The target is the immunity protein Imm1.

Target sequence: MTFRSKETLDAWIEEFQQFGYPLVVKVIPQDGSLGRDTGLVGITMMNAQTVTYIEPDVPGGNTWRITFESRDTDLRLGAGGALALSTELAMVSALCAFLETKSHAFVGEDPADADELRPD

Starting nanobody binder, numbered sequentially along the chain: QVQLVESGGGLVQAGDSLTLSCAASGRADFINSIGWFRQHPGKEREFVASINWEGGSTYYADSVKGRFTISRDDVKNMVYLQMNSLKPEDTAVYYCAALLGYTISTDSQDYGYWGQGTQVTVSS

Predicted complex (target, then binder):
Amino acid sequence: MTFRSKETLDAWIEEFQQFGYPLVVKVIPQDGSLGRDTGLVGITMMNAQTVTYIEPDVPGGNTWRITFESRDTDLRLGAGGALALSTELAMVSALCAFLETKSHAFVGEDPADADELRPD
Amino acid sequence: QVQLVESGGGLVQAGDSLTLSCAASGRADFINSIGWFRQHPGKEREFVASINWEGGSTYYADSVKGRFTISRDDVKNMVYLQMNSLKPEDTAVYYCAALLGYTISTDSQDYGYWGQGTQVTVSS
């Protein structure tokens, strides 16, 4: 199980943002006990108004999944809003793929592994 | 899920004061602002006031400016609506709602998460 600290996730997000995507992203702290990652990757969706985040499919795994949580009300968009939402979704997809690439290359920071870190 | 729960409604006399509370829980970290809306019998919900999560900027409908004050306690994830100098025209069901993508909107359709509502009745 690969542990990813909040500092690691913040650094990955900062690197992604250098690509110039106008996506509002932050790491939302979570309990990292038992070797789990210390945060969710939260996304502000301007055109969906719903809680949206990216997290590993399984704790410490290399596959990430995007969650669009349910709303209390229907989402109603005009054509322009739908186009803007499709642009946001493309950027969210790119971020998710980026996180997977970083995860596949990452050597964990588990304190139990600190003395014996190994290169790929 | 963002969960919102209103409290503090009731029956008061014209000229009285009342404080409404809105408790946010669940995915409250995603909230950009909290708005208060009210619904008069047979009418659509109308904007009352809002407060931004960051910076604490406040916005008010013209009908309540100078009488109502919105504030928050970010440690408790609570938003308060202090209603002073209440009038019979303020009688309505009051709802709090969460806005995730915008810093302000007076359009109730932009708000994705709502409380159950609390009744405020102002008798003459």
């Amino acid at each position: 199980m690969t542990f990813r600290s909040k500092e690691t996730l913040d650094a990955w997000i900062e690197e992604f943002q250098q690509f110039g995507y106008p996506l509002v992203v932050k790491v939302i702290p979570q309990d990292g006990s038992l070797g789990r990652d210390t945060g969710l990757v939260g996304i502000t969706m301007m055109n969906a108004q719903t809680v949206t985040y990216i997290e590993p499919d399984v704790p410490g795994g290399n596959t990430w999944r995007i969650t669009f949580e349910s709303r209390d009300t229907d989402l109603r968009l005009g054509a322009g809003g739908a186009l803007a939402l499709s642009t946001e979704l493309a950027m969210v997809s790119a971020l998710c793929a980026f996180l997977e690439t970083k995860s596949h290359a990452f050597v964990g920071e588990d304190p139990a592994d600190a003395d014996e870190l190994r290169p790929d | 899920q963002v969960q919102l729960v209103e409290s503090g409604g009731g029956l008061v006399q014209a000229g009285d004061s009342l404080t409404l509370s809105c408790a946010a829980s669940g995915r409250a970290d995603f909230i950009n602002s909290i708005g208060w809306f009210r619904q008069h019998p047979g009418k659509e919900r109308e904007f009352v006031a809002s407060i931004n999560w960051e910076g604490g900027s406040t916005y008010y409908a013209d009908s309540v400016k100078g009488r109502f004050t919105i504030s928050r306690d970010d440690v408790k994830n609570m938003v308060y609506l202090q209603m002073n100098s209440l009038k019979p025209e303020d009688t309505a069901v009051y709802y709090c709602a969460a806005l995730l993508g915008y810093t302000i909107s007076t359009d109730s359709q932009d708000y994705g998460y709502w409380g159950q509502g609390t009744q405020v009745t102002v008798s003459s």

Every structure and binding effect described here is predicted by computation, not measured.

The interaction between the target and the mutant with aspartate in place of Gly112 and leucine in place of Tyr113 is predicted to suffer. In the starting binder, these CDR3 residues grip one target loop: Gly112 makes a backbone hydrogen bond with Asp72, while Tyr113 lies against Thr50, Val51, Ser70 and Arg71 and hydrogen-bonds to the first three. The mutant cannot be placed reliably, so its contacts are unknown. Leucine lacks tyrosine's hydroxyl, and aspartate might repel the target's Asp72.

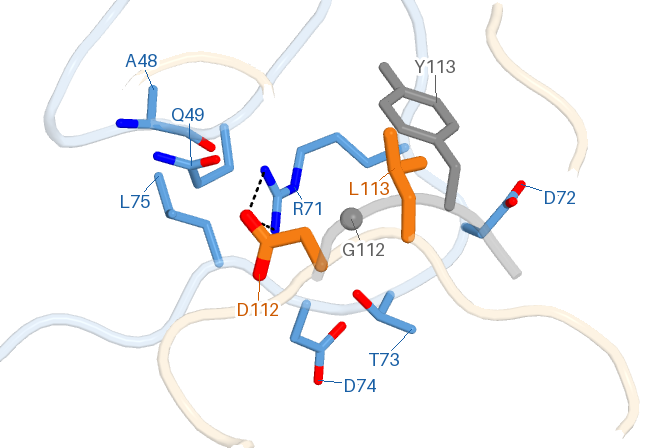
Aspartate in place of Gly112 and leucine in place of Tyr113 near the target's Gln49, Arg71 and Asp72, with old side chains gray, new ones orange and target residues blue. Dashes in these pictures mark polar contacts in a single prediction; the text follows the consensus of the predictions, so the two can differ.

With serine in place of Gly55 and proline in place of Gly112, the binder is expected to bind more tightly. Position 55, in CDR2, makes no lasting contact either way. Pro112 keeps the backbone bond to the target's Asp72 and adds ring contacts with Gln49 and Arg71, although Tyr113 lets go of Thr50. Proline may also stiffen the loop, but this pair cannot apportion the credit. Both mutations enter the running best.

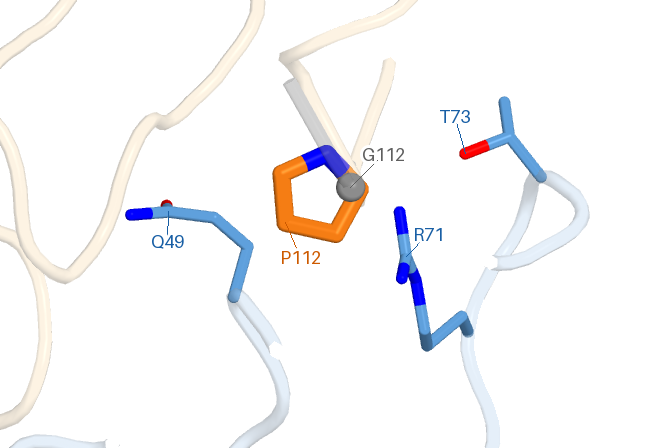
Proline in place of Gly112, with the target's Gln49, Arg71 and Thr73.

For the mutant with threonine in place of Arg27 and alanine in place of Phe30, predicted affinity is far lower than for the running best. In CDR1, Arg27 forms a salt bridge with the target's Glu69, hydrogen-bonds to Tyr53 and rests on Val51. Threonine keeps Val51 and a hydrogen bond to Glu69, but loses the charge pairing and Tyr53. Phe30 covers the target's Ile28, Gly42, Val51, Thr52 and Tyr53, whereas alanine reaches only Val51. Both losses probably matter.

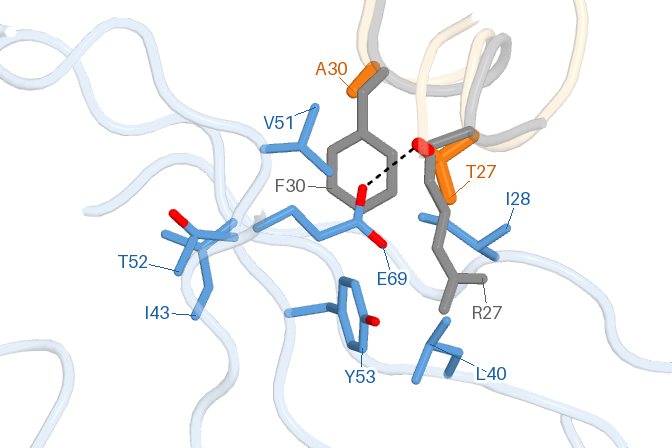
Threonine in place of Arg27 and alanine in place of Phe30, with the target's Ile28, Val51, Tyr53 and Glu69.

Isoleucine in place of Ala28 in the binder is expected to raise affinity for the target. Neither side chain at this CDR1 position touches the target consistently. Elsewhere, Tyr113 regains its hydrogen bond to the target's Thr50, and Arg27 packs less against Glu69 while keeping the salt bridge. The contacts offer no clear explanation, though a branched residue could steady the loop. Isoleucine is carried forward.

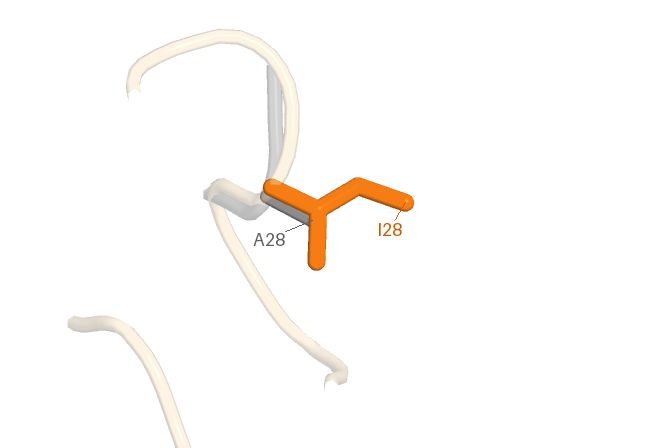
Isoleucine in place of the binder's Ala28, with no target residue close enough to draw.

In comparison to the running best, the binder carrying arginine in place of Tyr102 and methionine in place of Tyr113 shows a predicted loss of affinity. In CDR3, Tyr102 lies against the target's Met46, while arginine meets Gln49 instead. Met113 retains only the target's Arg71, giving up the Val51 contact and the hydrogen bonds to Thr50 and the backbone of Val51 and Ser70. That site seems to suit a ring with a polar tip, though either mutation could contribute.

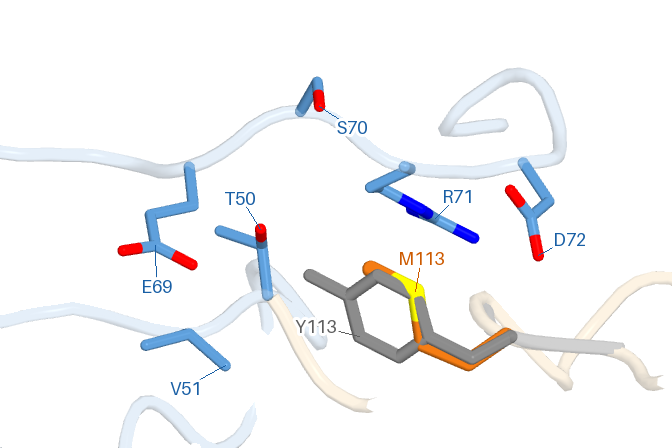
Methionine in place of Tyr113, with the target's Thr50, Val51, Ser70 and Arg71.

The modelled interaction between the target and the mutant with leucine in place of Arg27 and isoleucine in place of Pro112 suffers badly. Leucine touches only the target's Tyr53 and can form neither of arginine's polar links. Ile112 preserves proline's contacts, but its neighbour Tyr113 loses its bonds to the target's Thr50 and Val51 and its packing on Arg71. A lost charge pair and a disturbed CDR3 are both plausible causes.

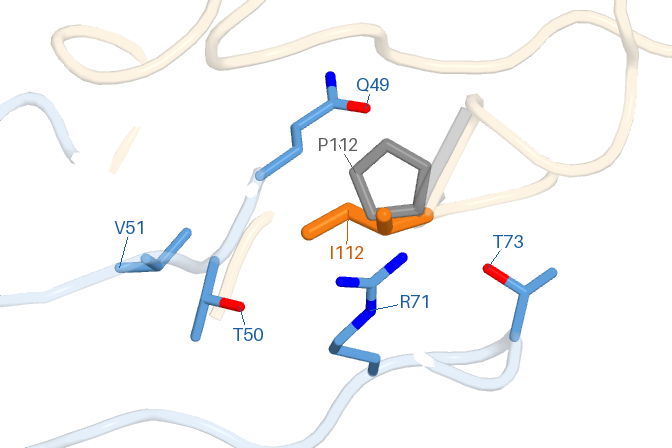
Isoleucine in place of Pro112, with the target's Gln49, Arg71 and Thr73.

With glycine in place of Arg27 and phenylalanine in place of Tyr113, the binder is expected to bind much less tightly. Glycine has no side chain to reach the target. Phe113 still lies against the target's Val51 and Arg71, but all of tyrosine's hydrogen bonds disappear, showing what the hydroxyl supplies beyond the ring. A new backbone bond between Pro112 and the target's Thr73 evidently does not compensate for the two mutations.

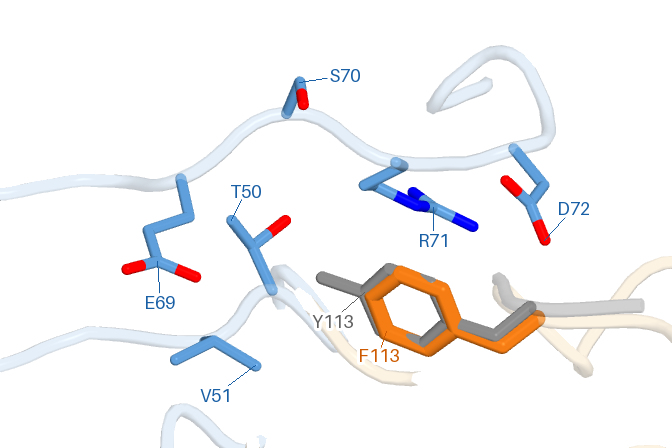
Phenylalanine in place of Tyr113, with the target's Thr50, Val51, Ser70 and Arg71.

For the mutant with tryptophan in place of Tyr111, predicted affinity is lower than for the running best. Both residues bond to the target's Thr73 through their backbone, so the larger ring adds nothing directly. Around it, CDR3 shifts: Leu99, Tyr102 and Pro112 gain contacts with the target's Gln49, Thr44 and Thr73 respectively, while Tyr113 loses its bonds to Thr50 and Val51. The bulk may unsettle this neighbour; more contacts need not mean a better interface.

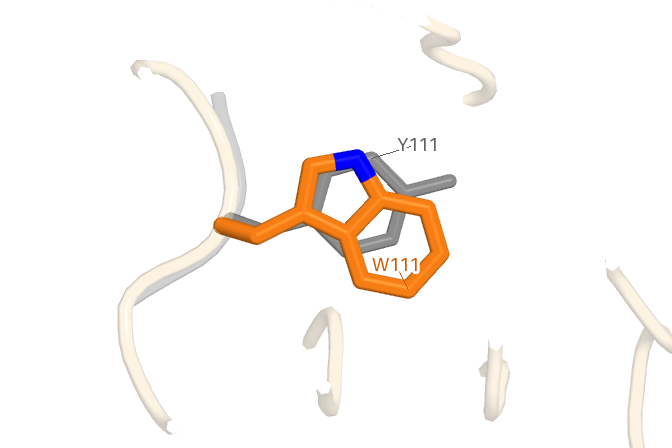
Tryptophan in place of Tyr111, with no target residue close enough to draw.

Leucine in place of Arg27, together with phenylalanine in place of Leu100, is expected to lower affinity sharply. Leu27 again keeps only the target's Tyr53, without the hydrogen bond or the Glu69 salt bridge. In CDR3, Phe100 retains leucine's contacts with the target's Thr50 and Val51 and adds Gln49. The missing arginine is the more visible defect, although the larger ring may carry its own cost.

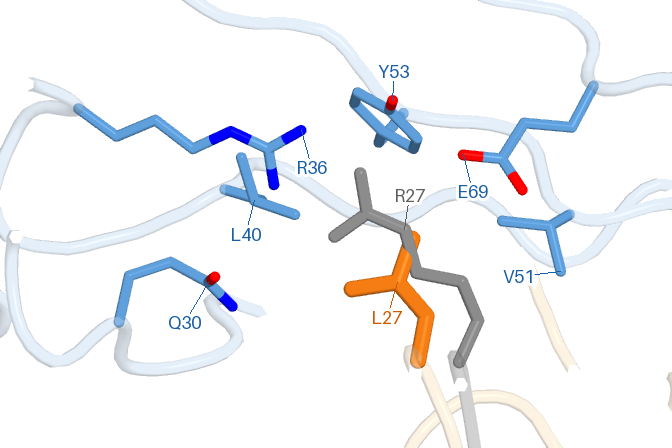
Leucine in place of Arg27, with the target's Val51, Tyr53 and Glu69.

In comparison to the running best, the binder carrying isoleucine in place of Phe30 and aspartate in place of Tyr102 shows a large predicted loss of affinity. No reliable binding arrangement emerges, so explanations are tentative. Isoleucine may be unable to cover the target strands as a flat ring does, and aspartate would bring charge to a position that faced the target's nonpolar Met46.

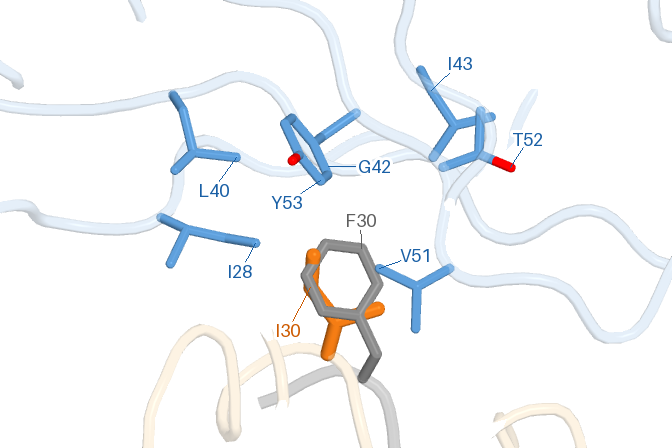
Isoleucine in place of Phe30, with the target's Ile28, Gly42, Val51, Thr52 and Tyr53.

The interaction between the target and the mutant with alanine in place of Leu100 and tryptophan in place of Tyr102 is predicted to weaken. Alanine still touches the target's Thr50 but falls short of Val51. Trp102 trades packing on the target's Met46 for a hydrogen bond to its backbone and a contact with Gln49. Phe30 and Tyr113 also shift. Reduced nonpolar coverage of Val51 and Met46 could explain the decline.

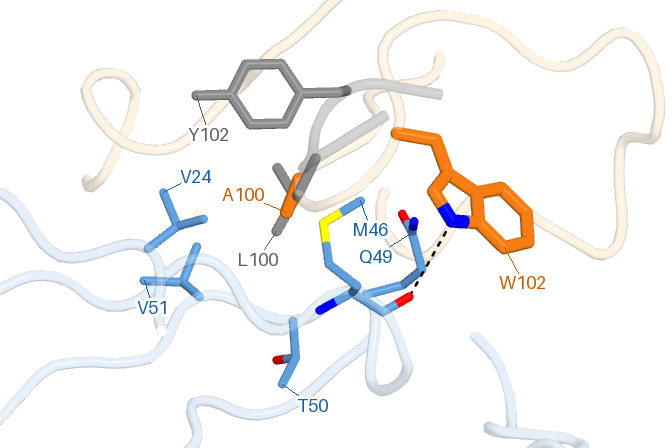
Alanine in place of Leu100 and tryptophan in place of Tyr102, with the target's Met46, Gln49, Thr50 and Val51.

With serine in place of Asp107, the binder is expected to bind about as tightly. This CDR3 position has no persistent target contact before or after, so its negative charge appears dispensable. The running best keeps aspartate.

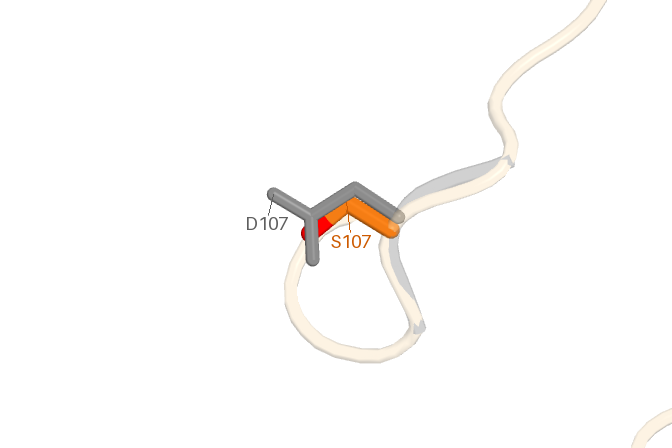
Serine in place of Asp107, with no target residue close enough to draw.

For the mutant with glycine in place of Pro112, predicted affinity is lower than for the running best. The backbone bond to the target's Asp72 survives, but the contacts with Gln49 and Arg71 vanish, even as Tyr113 settles against Thr50. This reversal isolates proline's contribution, which probably comes from packing, loop rigidity or both.

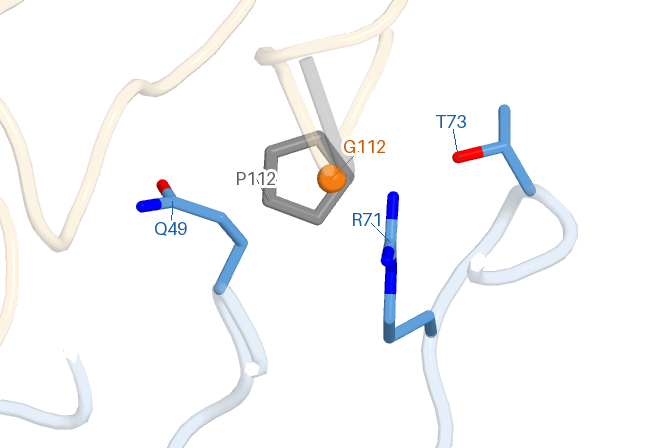
Glycine in place of Pro112, with the target's Gln49, Arg71 and Thr73.

Phenylalanine in place of Leu100, together with arginine in place of Pro112, is expected to lower affinity greatly. The mutant has no dependable modelled position on the target. Arginine would remove proline's constraint and put positive charge beside the target's Arg71, while phenylalanine might crowd leucine's site at Thr50 and Val51. Neither explanation is tested separately.

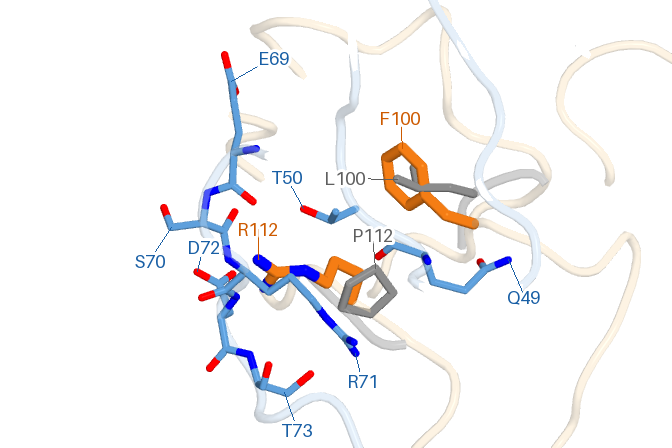
Arginine in place of Pro112 and phenylalanine in place of Leu100, laid onto the earlier design's pose near the target's Gln49, Thr50 and Arg71.

In comparison to the running best, the binder carrying threonine in place of Leu99 and tryptophan in place of Tyr111 shows a steep predicted loss of affinity. Position 99 only grazes the target's Gln49 with either side chain. Trp111 loses the backbone bond to the target's Thr73, Pro112 gains one, and Tyr113 loses its Thr50 bond and Val51 packing. The drop exceeds that for tryptophan alone, suggesting that Leu99 helps support CDR3.

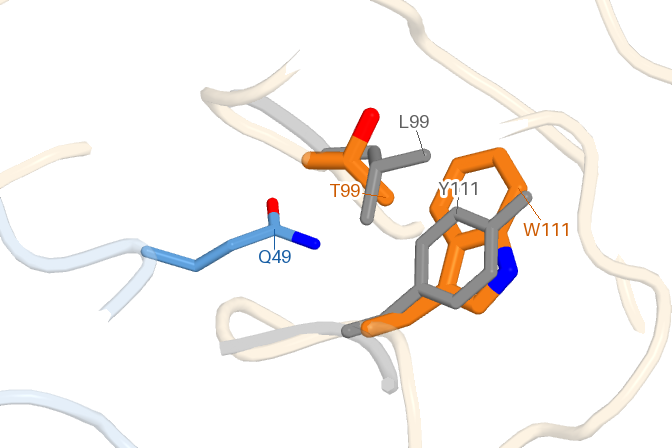
Tryptophan in place of Tyr111 and threonine in place of Leu99, with the target's Gln49.

The interaction between the target and the mutant with isoleucine in place of Gly101 and proline in place of Tyr102 is predicted to benefit. Glycine merely brushes the target, whereas Ile101 packs against its Met46 and Gln49, and Pro102 preserves the Met46 contact. Asp110 and Pro112 gain backbone bonds to the target's Gln49 and Thr73 respectively, while Tyr113 gives up its Thr50 bond. Fuller nonpolar packing and a stiffer loop may act together. Both mutations join the running best.

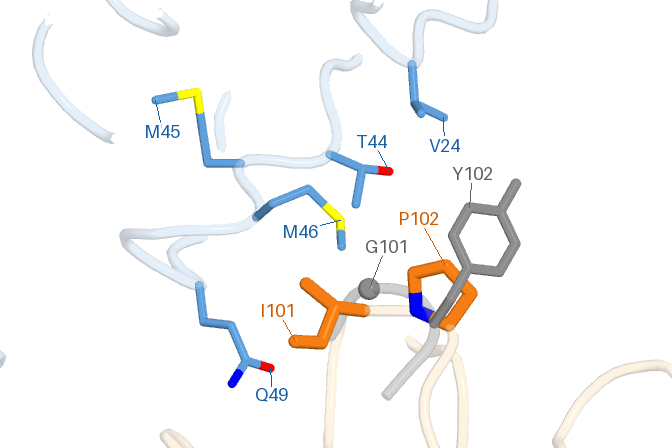
Isoleucine in place of Gly101 and proline in place of Tyr102, with the target's Thr44, Met46 and Gln49.

With valine in place of Ile101, the binder is expected to bind about as tightly. Valine reaches the same target residues, Met46 and Gln49, so isoleucine's extra carbon seems unnecessary. The running best retains isoleucine.

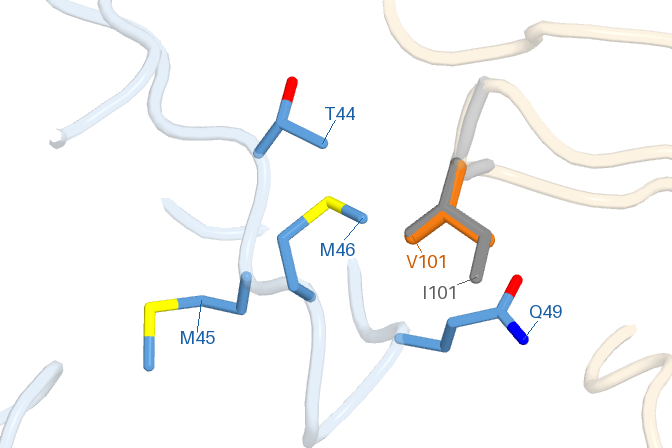
Valine in place of Ile101, with the target's Thr44, Met46 and Gln49.

The best design overall carries Ile28, Ser55, Ile101, Pro102 and Pro112. Its modelled interface is confident, and it is predicted to bind far better than the starting nanobody.

Final sequence: QVQLVESGGGLVQAGDSLTLSCAASGRIDFINSIGWFRQHPGKEREFVASINWESGSTYYADSVKGRFTISRDDVKNMVYLQMNSLKPEDTAVYYCAALLIPTISTDSQDYPYWGQGTQVTVSS

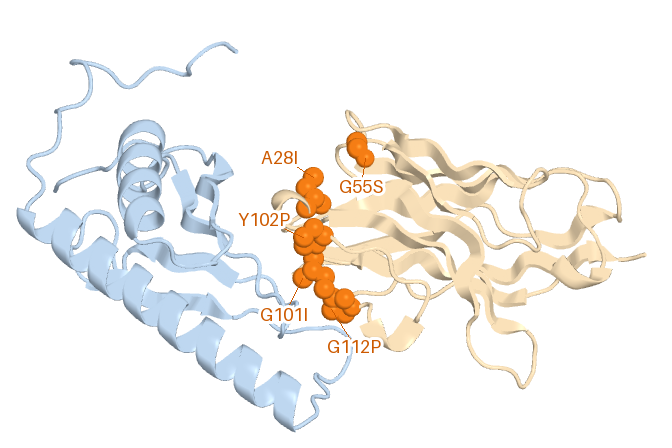
The whole final complex, with the target pale blue, the binder pale orange and side chains that differ from the start as orange spheres.

The predictions favor a binder that surrounds the target's Val51 with nonpolar surface and makes polar links around that patch. In CDR1, this means arginine at 27 to pair with the target's Glu69 and bond to Tyr53, and phenylalanine at 30 to cover the neighbouring strands. In CDR3, it means tyrosine at 113, whose ring packs while its hydroxyl reaches the target's backbone, and a medium-sized leucine at 100. Every mutant altering one of these four fares worse, though each also carries a second mutation.

The predictions also favor compact, constrained residues nearby: proline at 112 against the target's Gln49 and Arg71, and isoleucine or valine at 101 with proline at 102 against Met46. Isoleucine at the binder's position 28 helps without direct contact, while serine at 55 has no demonstrated role and position 107 tolerates serine. They argue against removing the charge at 27, the ring at 30 or the hydroxyl at 113, and against tryptophan at 111 or glycine at 112. Charged residues at 102 or 112 and threonine at 99 also look unpromising, on the weaker evidence of paired mutations.